Changing a nanobody against a GNAT family acetyltransferase

The target, an acetyltransferase (GNAT) family protein from Eubacteriales: MIEEVIEVAKIQKCKRVWLITTNANVRAIRFYQKRGFNMKALYINAVNESRKIKPEIPILGYDNIPILHEIEFEKMI

The starting nanobody, numbered sequentially along the chain like the target: QVQLQESGGGLVQAGGSLRLSCAASERISNLYLMGWFRQGPGKEREFAAAIRWIGGRTYYADSVKGRFTISRDNDKNTVYLQMNSLKPDDTAVYYCAARGAVFFVIIAVEGDYDYWGQGTQVTVSS

Predicted starting complex, target first:
Amino acid sequence: MIEEVIEVAKIQKCKRVWLITTNANVRAIRFYQKRGFNMKALYINAVNESRKIKPEIPILGYDNIPILHEIEFEKMI
Amino acid sequence: QVQLQESGGGLVQAGGSLRLSCAASERISNLYLMGWFRQGPGKEREFAAAIRWIGGRTYYADSVKGRFTISRDNDKNTVYLQMNSLKPDDTAVYYCAARGAVFFVIIAVEGDYDYWGQGTQVTVSS
């Protein structure tokens, strides 16, 4: 999946890719760092702002970790 | 369904400026990210700029950084692209795009955007 996205970005001659996930998605955080993504920014409590748009967003994520923050990753390609 | 309508395209001389607008339908509150892509003659459509609905964080392709500014007007459900120091290579059809609210988004890749405008032509003469 992410490899397919990177291939599309290369075909489109993009020089970098940004992605955003949450603090609670610990497997994604590990996964993307292993694939050359670097943490670029942390947005404290940004998920609470997103809940104003989509109130269905769960309170708890994997392993009952509260879903609170957004983490931005960047990869140069 | 979100509908996007671009405006503000046209003909401009190199070194000039244009401001593009993209108005979204009343359902913009379901949007997480809005942005601009462009397609020059004989080229693939490429990312130009994006802005997050909440918090206003901006992202730019390296080719436009420092010359283009993306912004939004919360009251009008509208995103703007201010294009300065235009070059002939900026000639393209500019498309407005939007992404619904999600936890995961890839900002510079067109396949990650759910809604698209019809495009507005920008032509930069030398």
């Amino acid at each position: 999946m992410i490899e397919e996205v990177i291939e599309v970005a290369k075909i489109q001659k993009c020089k970098r890719v940004w992605l955003i996930t949450t603090n609670a998605n610990v497997r994604a955080i590990r996964f993307y760092q292993k694939r050359g993504f670097n943490m670029k920014a942390l947005y404290i409590n940004a998920v609470n702002e997103s809940r104003k748009i989509k109130p269905e967003i769960p309170i708890l994520g994997y392993d009952n970790i509260p879903i609170l923050h957004e983490i931005e990753f960047e990869k140069m390609i | 369904q979100v509908q996007l309508q671009e405006s503000g395209g046209g003909l401009v001389q190199a070194g000039g400026s244009l401001r593009l607008s993209c108005a979204a339908s009343e359902r913009i509150s379901n949007l997480y990210l809005m942005g601009w892509f462009r397609q020059g003659p004989g080229k693939e459509r490429e990312f130009a700029a994006a802005i997050r609905w909440i918090g206003g964080r901006t992202y730019y392709a390296d080719s436009v950084k420092g010359r283009f500014t993306i912004s939004r007007d919360n009251d009008k459900n509208t995103v703007y692209l201010q294009m300065n120091s235009l070059k002939p290579d900026d000639t393209a059809v500019y498309y407005c795009a939007a992404r619904g609210a999600v936890f995961f988004v890839i900002i510079a890749v067109e396949g990650d955007y759910d809604y698209w405008g019809q495009g507005t032509q920008v032509t930069v003469s030398s």

Nothing here was measured: structures and outcomes alike come from a prediction model.

We begin with A101I/V105F/A108D, all in the binder's CDR3. A101 rests against target K54, V105 touches target I20 and pairs with its backbone, and A108 lies against target W18. Carrying these changes, the binder is predicted to bind less well than the starting design, which stays. The model cannot place it reliably. Added bulk or a charge beside the tryptophan could be responsible, but the changes can't be separated.

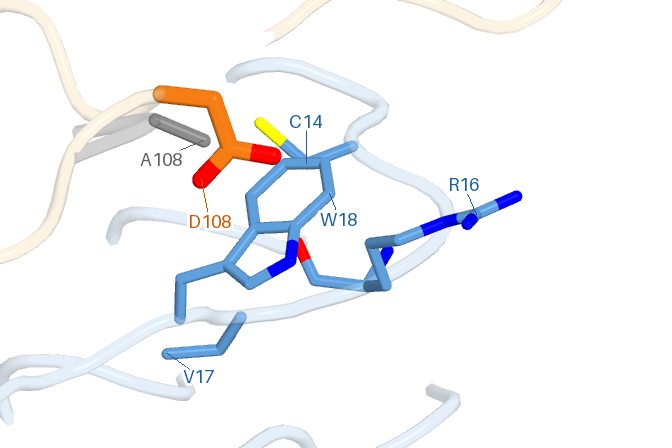
A108D near target C14, R16, V17 and W18, with the old side chain gray, the new one orange and target residues blue. Each close-up shows one of several predicted models, with close polar atoms joined by dashes; the text follows the consensus of the predictions, so the two can differ.

Next is Y59M/F104W. In CDR2, Y59 lies against target W18 and E72 and hydrogen-bonds to the latter; in CDR3, F104 meets the target's L19 and Y32. The pair appears detrimental to predicted binding and is dropped. No dependable pose emerges. Methionine gives up a flat ring and tryptophan needs more room, so either might spoil the fit.

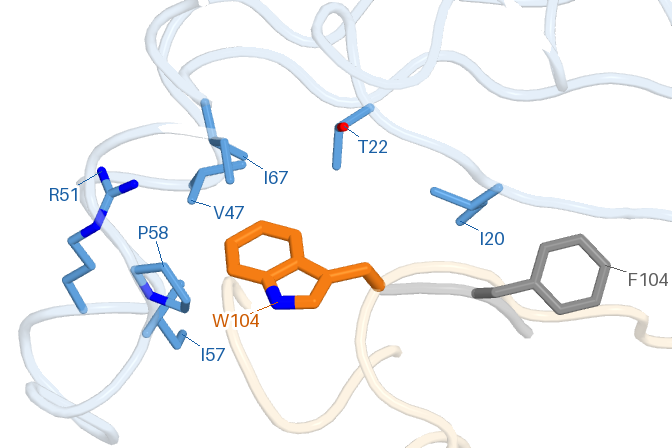
F104W with target T22, V47, I57, P58 and I67.

Let's talk about F103L/A108N/V109D in CDR3. F103 sits among target T22, I57, P58 and I67, A108 is against target W18, and V109 touches target V5. The set is predicted to help binding greatly and becomes the working design.

L103 trades target P58 for V47, perhaps fitting this largely hydrophobic pocket better. N108 stays on W18 and adds a hydrogen bond to the target's R16 backbone, which alanine's side chain cannot make. D109 has no lasting partner. Elsewhere, binder E44 gains a salt bridge to target K13 and F104 reaches target T21, while binder F47, W53 and R57 lose their packing against target W18, I53 and Y43, respectively. No single change can claim the gain.

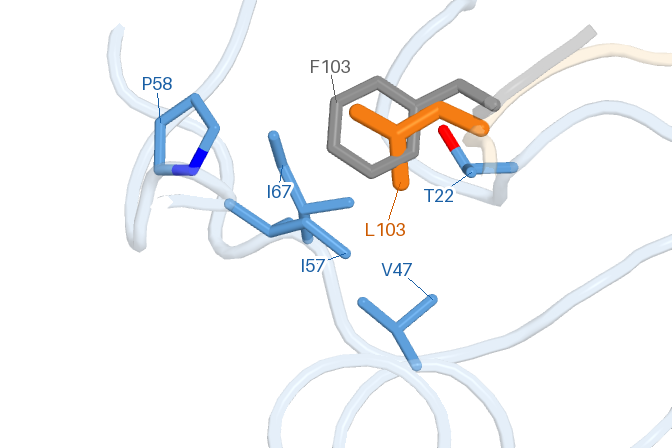
F103L among target T22, V47, I57, P58 and I67.

The next round tries Y59G/F104L/G111P. Y59 still meets target W18 and E72, F104 lies against the target's L19, T21 and Y32, and G111 in CDR3 makes no regular contact. From what the model says, the combination likely diminishes binding severely, so it is set aside. The complex is too uncertain to read. Losing both rings plausibly strips away packing, and proline may also constrain the loop awkwardly.

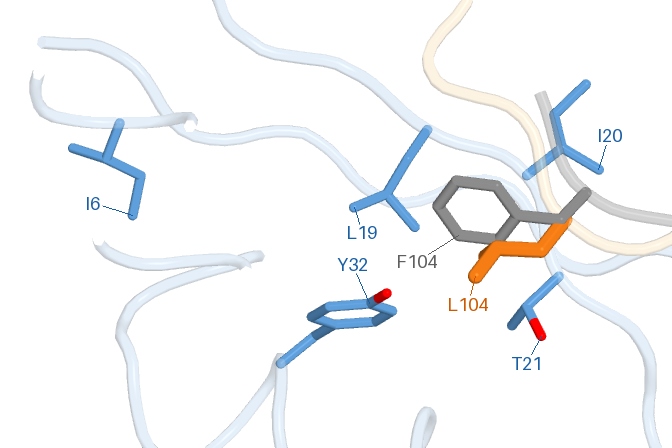
F104L with target I6, L19, I20, T21 and Y32.

In R52E/F104L/V105S, the same F104 change comes with two others. R52 in CDR2 touches target I20 and Y43 and forms a salt bridge with target E70, while V105 lies along target I20. Relative to the working design, these changes seem to strongly disfavor complex formation in the model and are not kept. There is no reliable pose. Glutamate facing E70 should be repelled, though the smaller side chains at 104 and 105 could matter too.

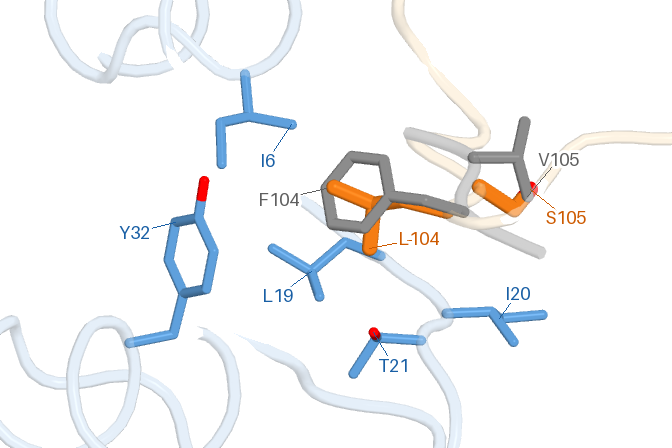
F104L and V105S overlaid on the earlier design's pose, with target I6, L19, I20, T21 and Y32.

Y59V/F104I/N108D replaces the ring on target W18 and E72, the ring on the target's L19, T21 and Y32, and the amide bonded to the target's R16 backbone. Should it be adopted, the target is expected to be held far more weakly, so the working design stands. The model settles on no arrangement. Aspartate cannot donate a side-chain hydrogen bond as asparagine can, and neither branched replacement mimics a ring; any of these might contribute.

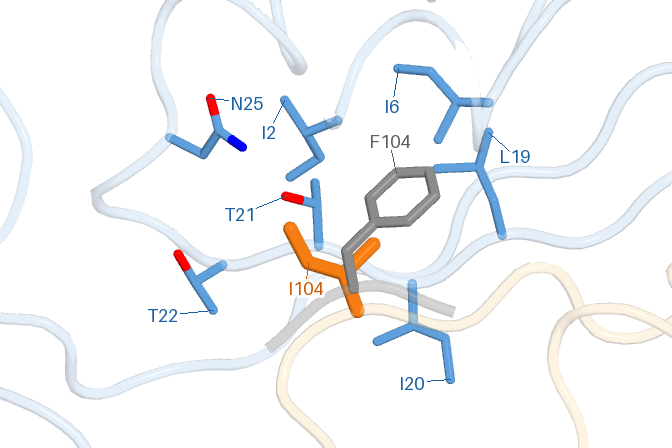
F104I overlaid on the earlier design's pose, with target I2, I6, L19, I20, T21 and T22.

Y59V/I106E pairs the valine substitution opposite target W18 and E72 with a change at CDR3's I106, which now touches target I11. Carrying both, the binder is greatly impaired in predicted binding, and they are discarded. Again no pose can be trusted. A charge against a hydrophobic neighbor could be costly, but so could losing the ring at 59.

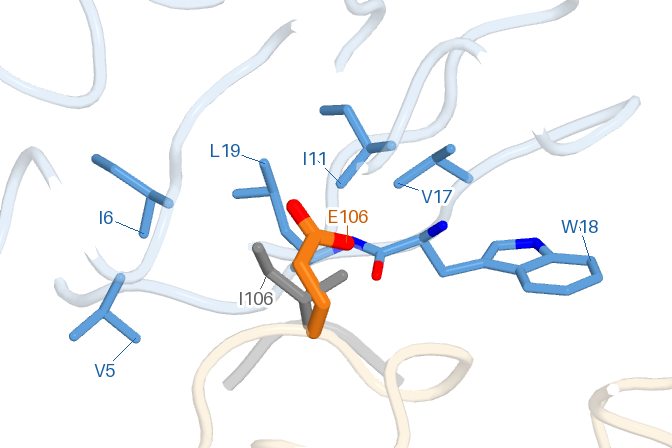
I106E overlaid on the earlier design's pose, with target V5, I6, I11, V17, W18 and L19.

Then comes Y59I/A101L/L103V. Y59 has its usual partners, A101 currently touches target S50 and I53, and L103 sits among target T22, V47, I57 and I67. The trio appears highly detrimental to modelled binding and goes no further. Without a credible pose, I can only suggest that valine is too short for the pocket, leucine crowds position 101, or the missing ring at 59 matters.

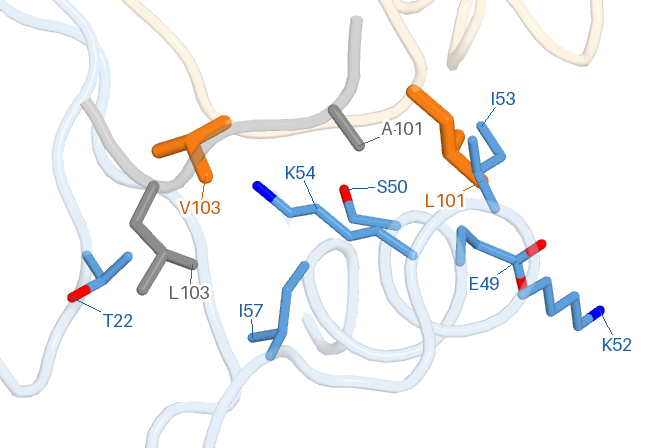
L103V and A101L overlaid on the earlier design's pose, with target T22, S50, I53, K54 and I57.

Let's turn to G55A/Y59F in CDR2. G55 has no settled contact, while Y59 lies against target W18 and E72 and gives E72 a hydrogen bond. The pair is predicted to help binding and joins the working design.

F59 keeps the packing without the hydrogen bond, and A55 stays clear of the target. Binder R45 gains a hydrogen bond involving backbone with target Q12, I54 reaches target A46, and I106 reaches target I2, while the E44 salt bridge goes. Since every nonaromatic replacement at 59 belonged to a losing variant, the ring probably matters more than the hydroxyl. Which change brings the gain is unresolved.

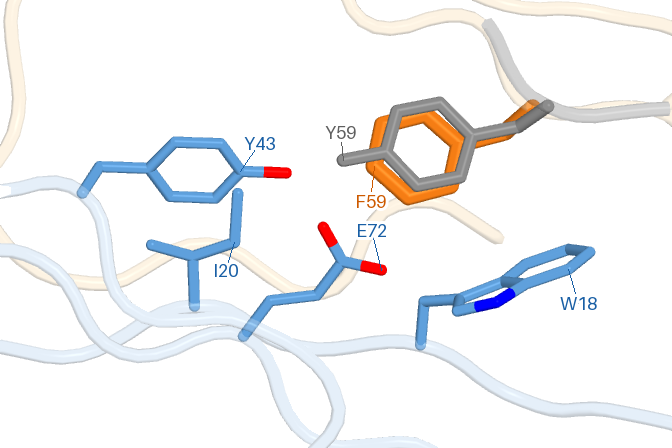
Y59F with target W18, I20, Y43 and E72.

A101P comes alone, at a CDR3 position now touching target I53 and K54. From what the model says, it likely enhances binding, and it is carried forward. Proline keeps those neighbors and adds target S50. Its compact ring may fit against this helix end while stiffening the loop, something the isoleucine and leucine tried earlier would not do in the same way.

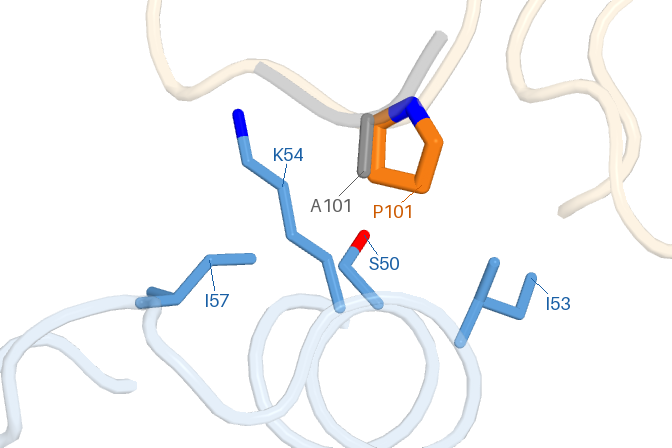
A101P beside target S50, I53, K54 and I57.

W53S shrinks a CDR2 residue that touched target I53 at the start but no longer has a consistent partner. Relative to the working design, it seems to leave modelled complex formation about the same, and W53 is retained. Serine makes no lasting contact either, which suggests this side chain contributes little to the present interface.

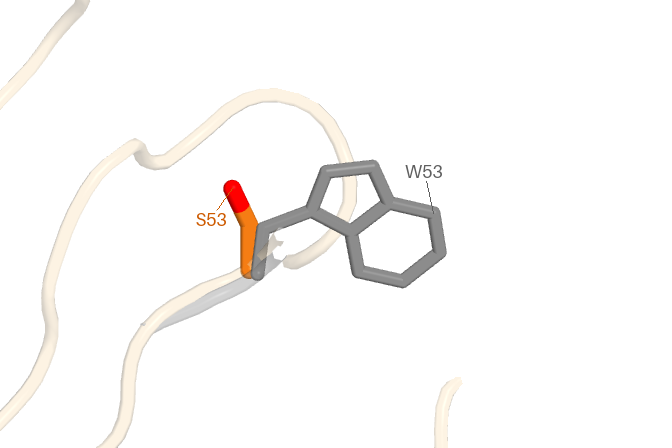
W53S, with no target residue near enough to be drawn.

L103A shortens the CDR3 side chain lodged among target T22, V47, I57 and I67. Should it be adopted, the target is predicted to be held much more weakly, so leucine stays. Alanine only grazes target I20, T21 and T22. This change stands alone, so the cost belongs to position 103, most likely because the hydrophobic pocket is left empty.

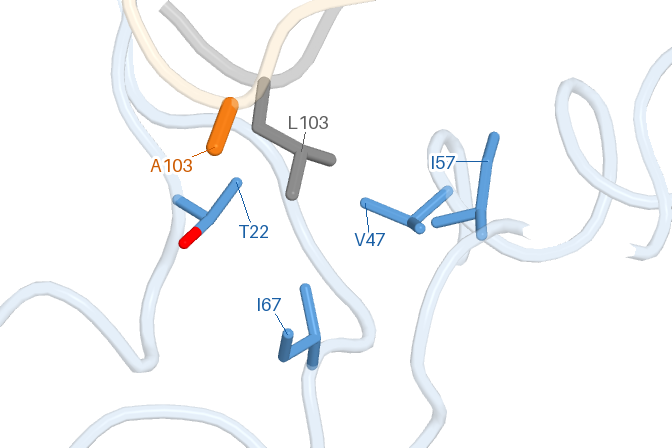
L103A with target T22, V47, I57 and I67.

L103P puts proline in place of the same pocket leucine. Carrying it, the binder is severely impaired in computed binding, and the working design is unchanged. Proline keeps only target T22, and a new contact between binder N108 and target V17 doesn't compensate. The ring probably cannot reach the pocket's hydrophobic walls and may distort the backbone too.

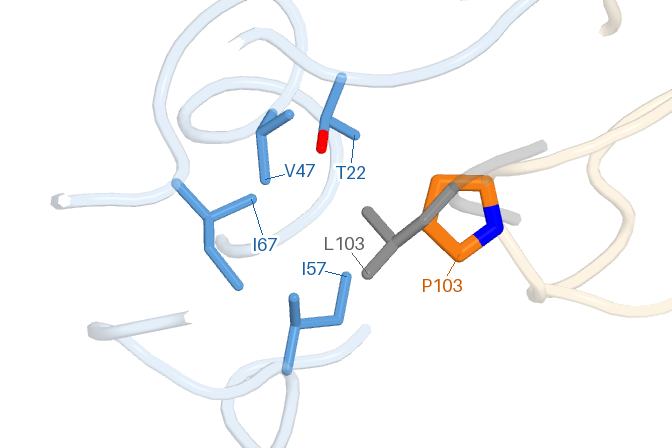
L103P with target T22, V47, I57 and I67.

P101L/L103I changes both the proline against target S50, I53 and K54 and the leucine in the pocket. It appears very detrimental to predicted binding and is rejected. L101 keeps proline's neighbors, but I103 merely brushes target I20, T21, T22 and I57, and binder F104 loses target L19. Isoleucine branches closer to the backbone than leucine, so shape may matter as much as hydrophobicity, although losing proline's rigidity could share the blame.

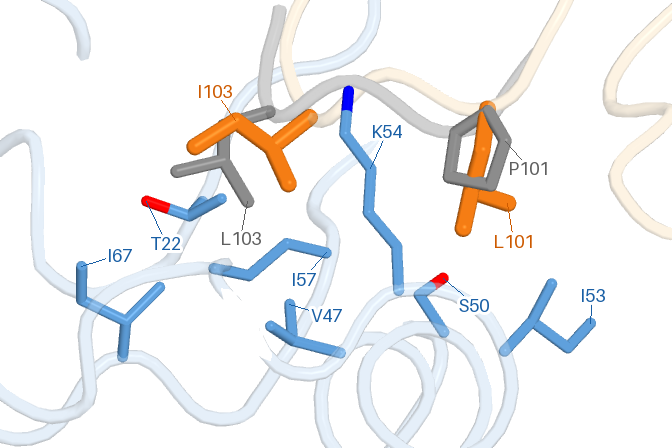
L103I and P101L with target T22, V47, S50, I53, K54, I57 and I67.

Let's consider Y32H/R52K. The binder's Y32, in CDR1, touches and hydrogen-bonds to target E70; R52 forms a salt bridge with that glutamate and lies against target I20. The pair is predicted to hurt binding and is left out. H32 loses the hydrogen bond and only skims target S50 and E70, while K52 retains arginine's contacts. The cost could lie in the lost bond or in lysine's less extensive hydrogen bonding.

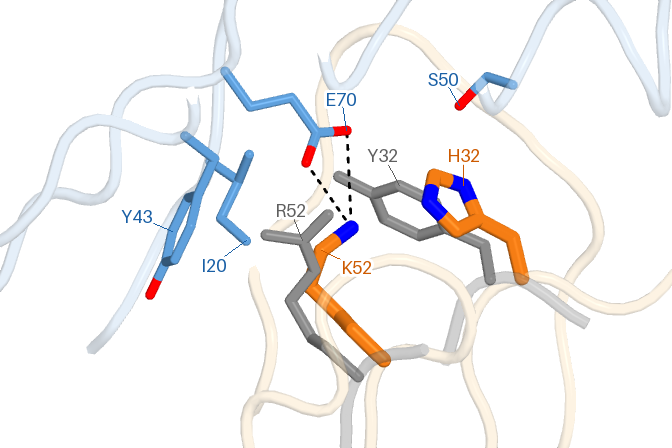
R52K and Y32H with target I20, Y43, S50 and E70.

Y32H/D109E again replaces the binder tyrosine bonded to target E70, and lengthens D109, which has no stable partner. From what the model says, it likely has little effect on binding, and the working design stays. H32 shifts to target S50, and E109 touches target V5. Either the tyrosine's bond is dispensable, pointing to R52K in the previous round, or E109 offsets its loss.

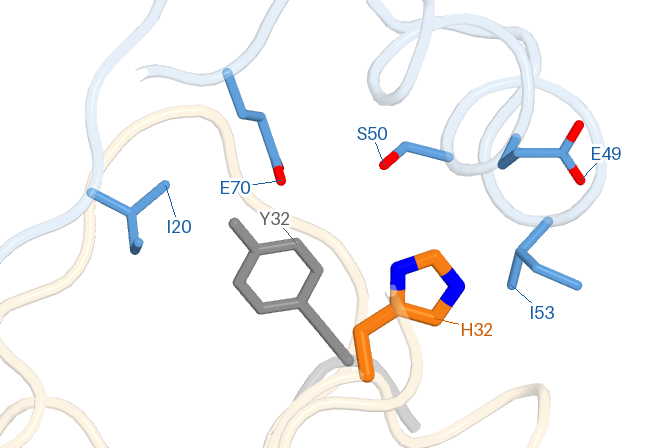
Y32H with target I20, E49, S50, I53 and E70.

The best design carries G55A/Y59F/A101P/F103L/A108N/V109D. It is predicted to bind far better than the start, with a confidently modelled interface.

Its sequence: QVQLQESGGGLVQAGGSLRLSCAASERISNLYLMGWFRQGPGKEREFAAAIRWIAGRTFYADSVKGRFTISRDNDKNTVYLQMNSLKPDDTAVYYCAARGPVLFVIINDEGDYDYWGQGTQVTVSS

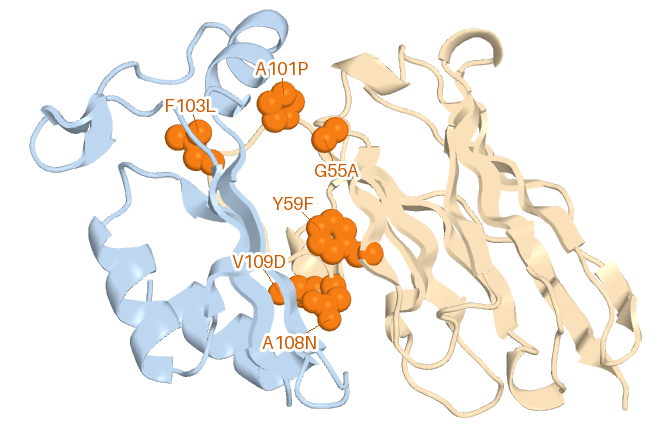
The whole final complex, with the target pale blue, the binder pale orange and side chains that differ from the start as orange spheres.

For this target, the predictions favor a CDR3 that runs along the strand containing target W18 and I20, pairing backbone to backbone through binder V105 and I107, with N108 adding hydrogen bonds to the target's R16 and W18 backbone. The clearest side-chain preferences are leucine at binder 103, filling the pocket of target T22, V47, I57 and I67, and proline at 101, against target S50, I53 and K54. Evidence from combined changes also favors phenylalanine at 104 and an aromatic ring at 59, beside target W18. Binder R52 and R57 complement target E70 and E72, and binder D62 complements target R16.

The predictions argue against short side chains at 103 and, less conclusively, against isoleucine there, bulky aliphatic residues at 101, nonaromatic ones at 59 or 104, and acids at 52, 106 or 108. Position 53 looks tolerant, and 109 may be too.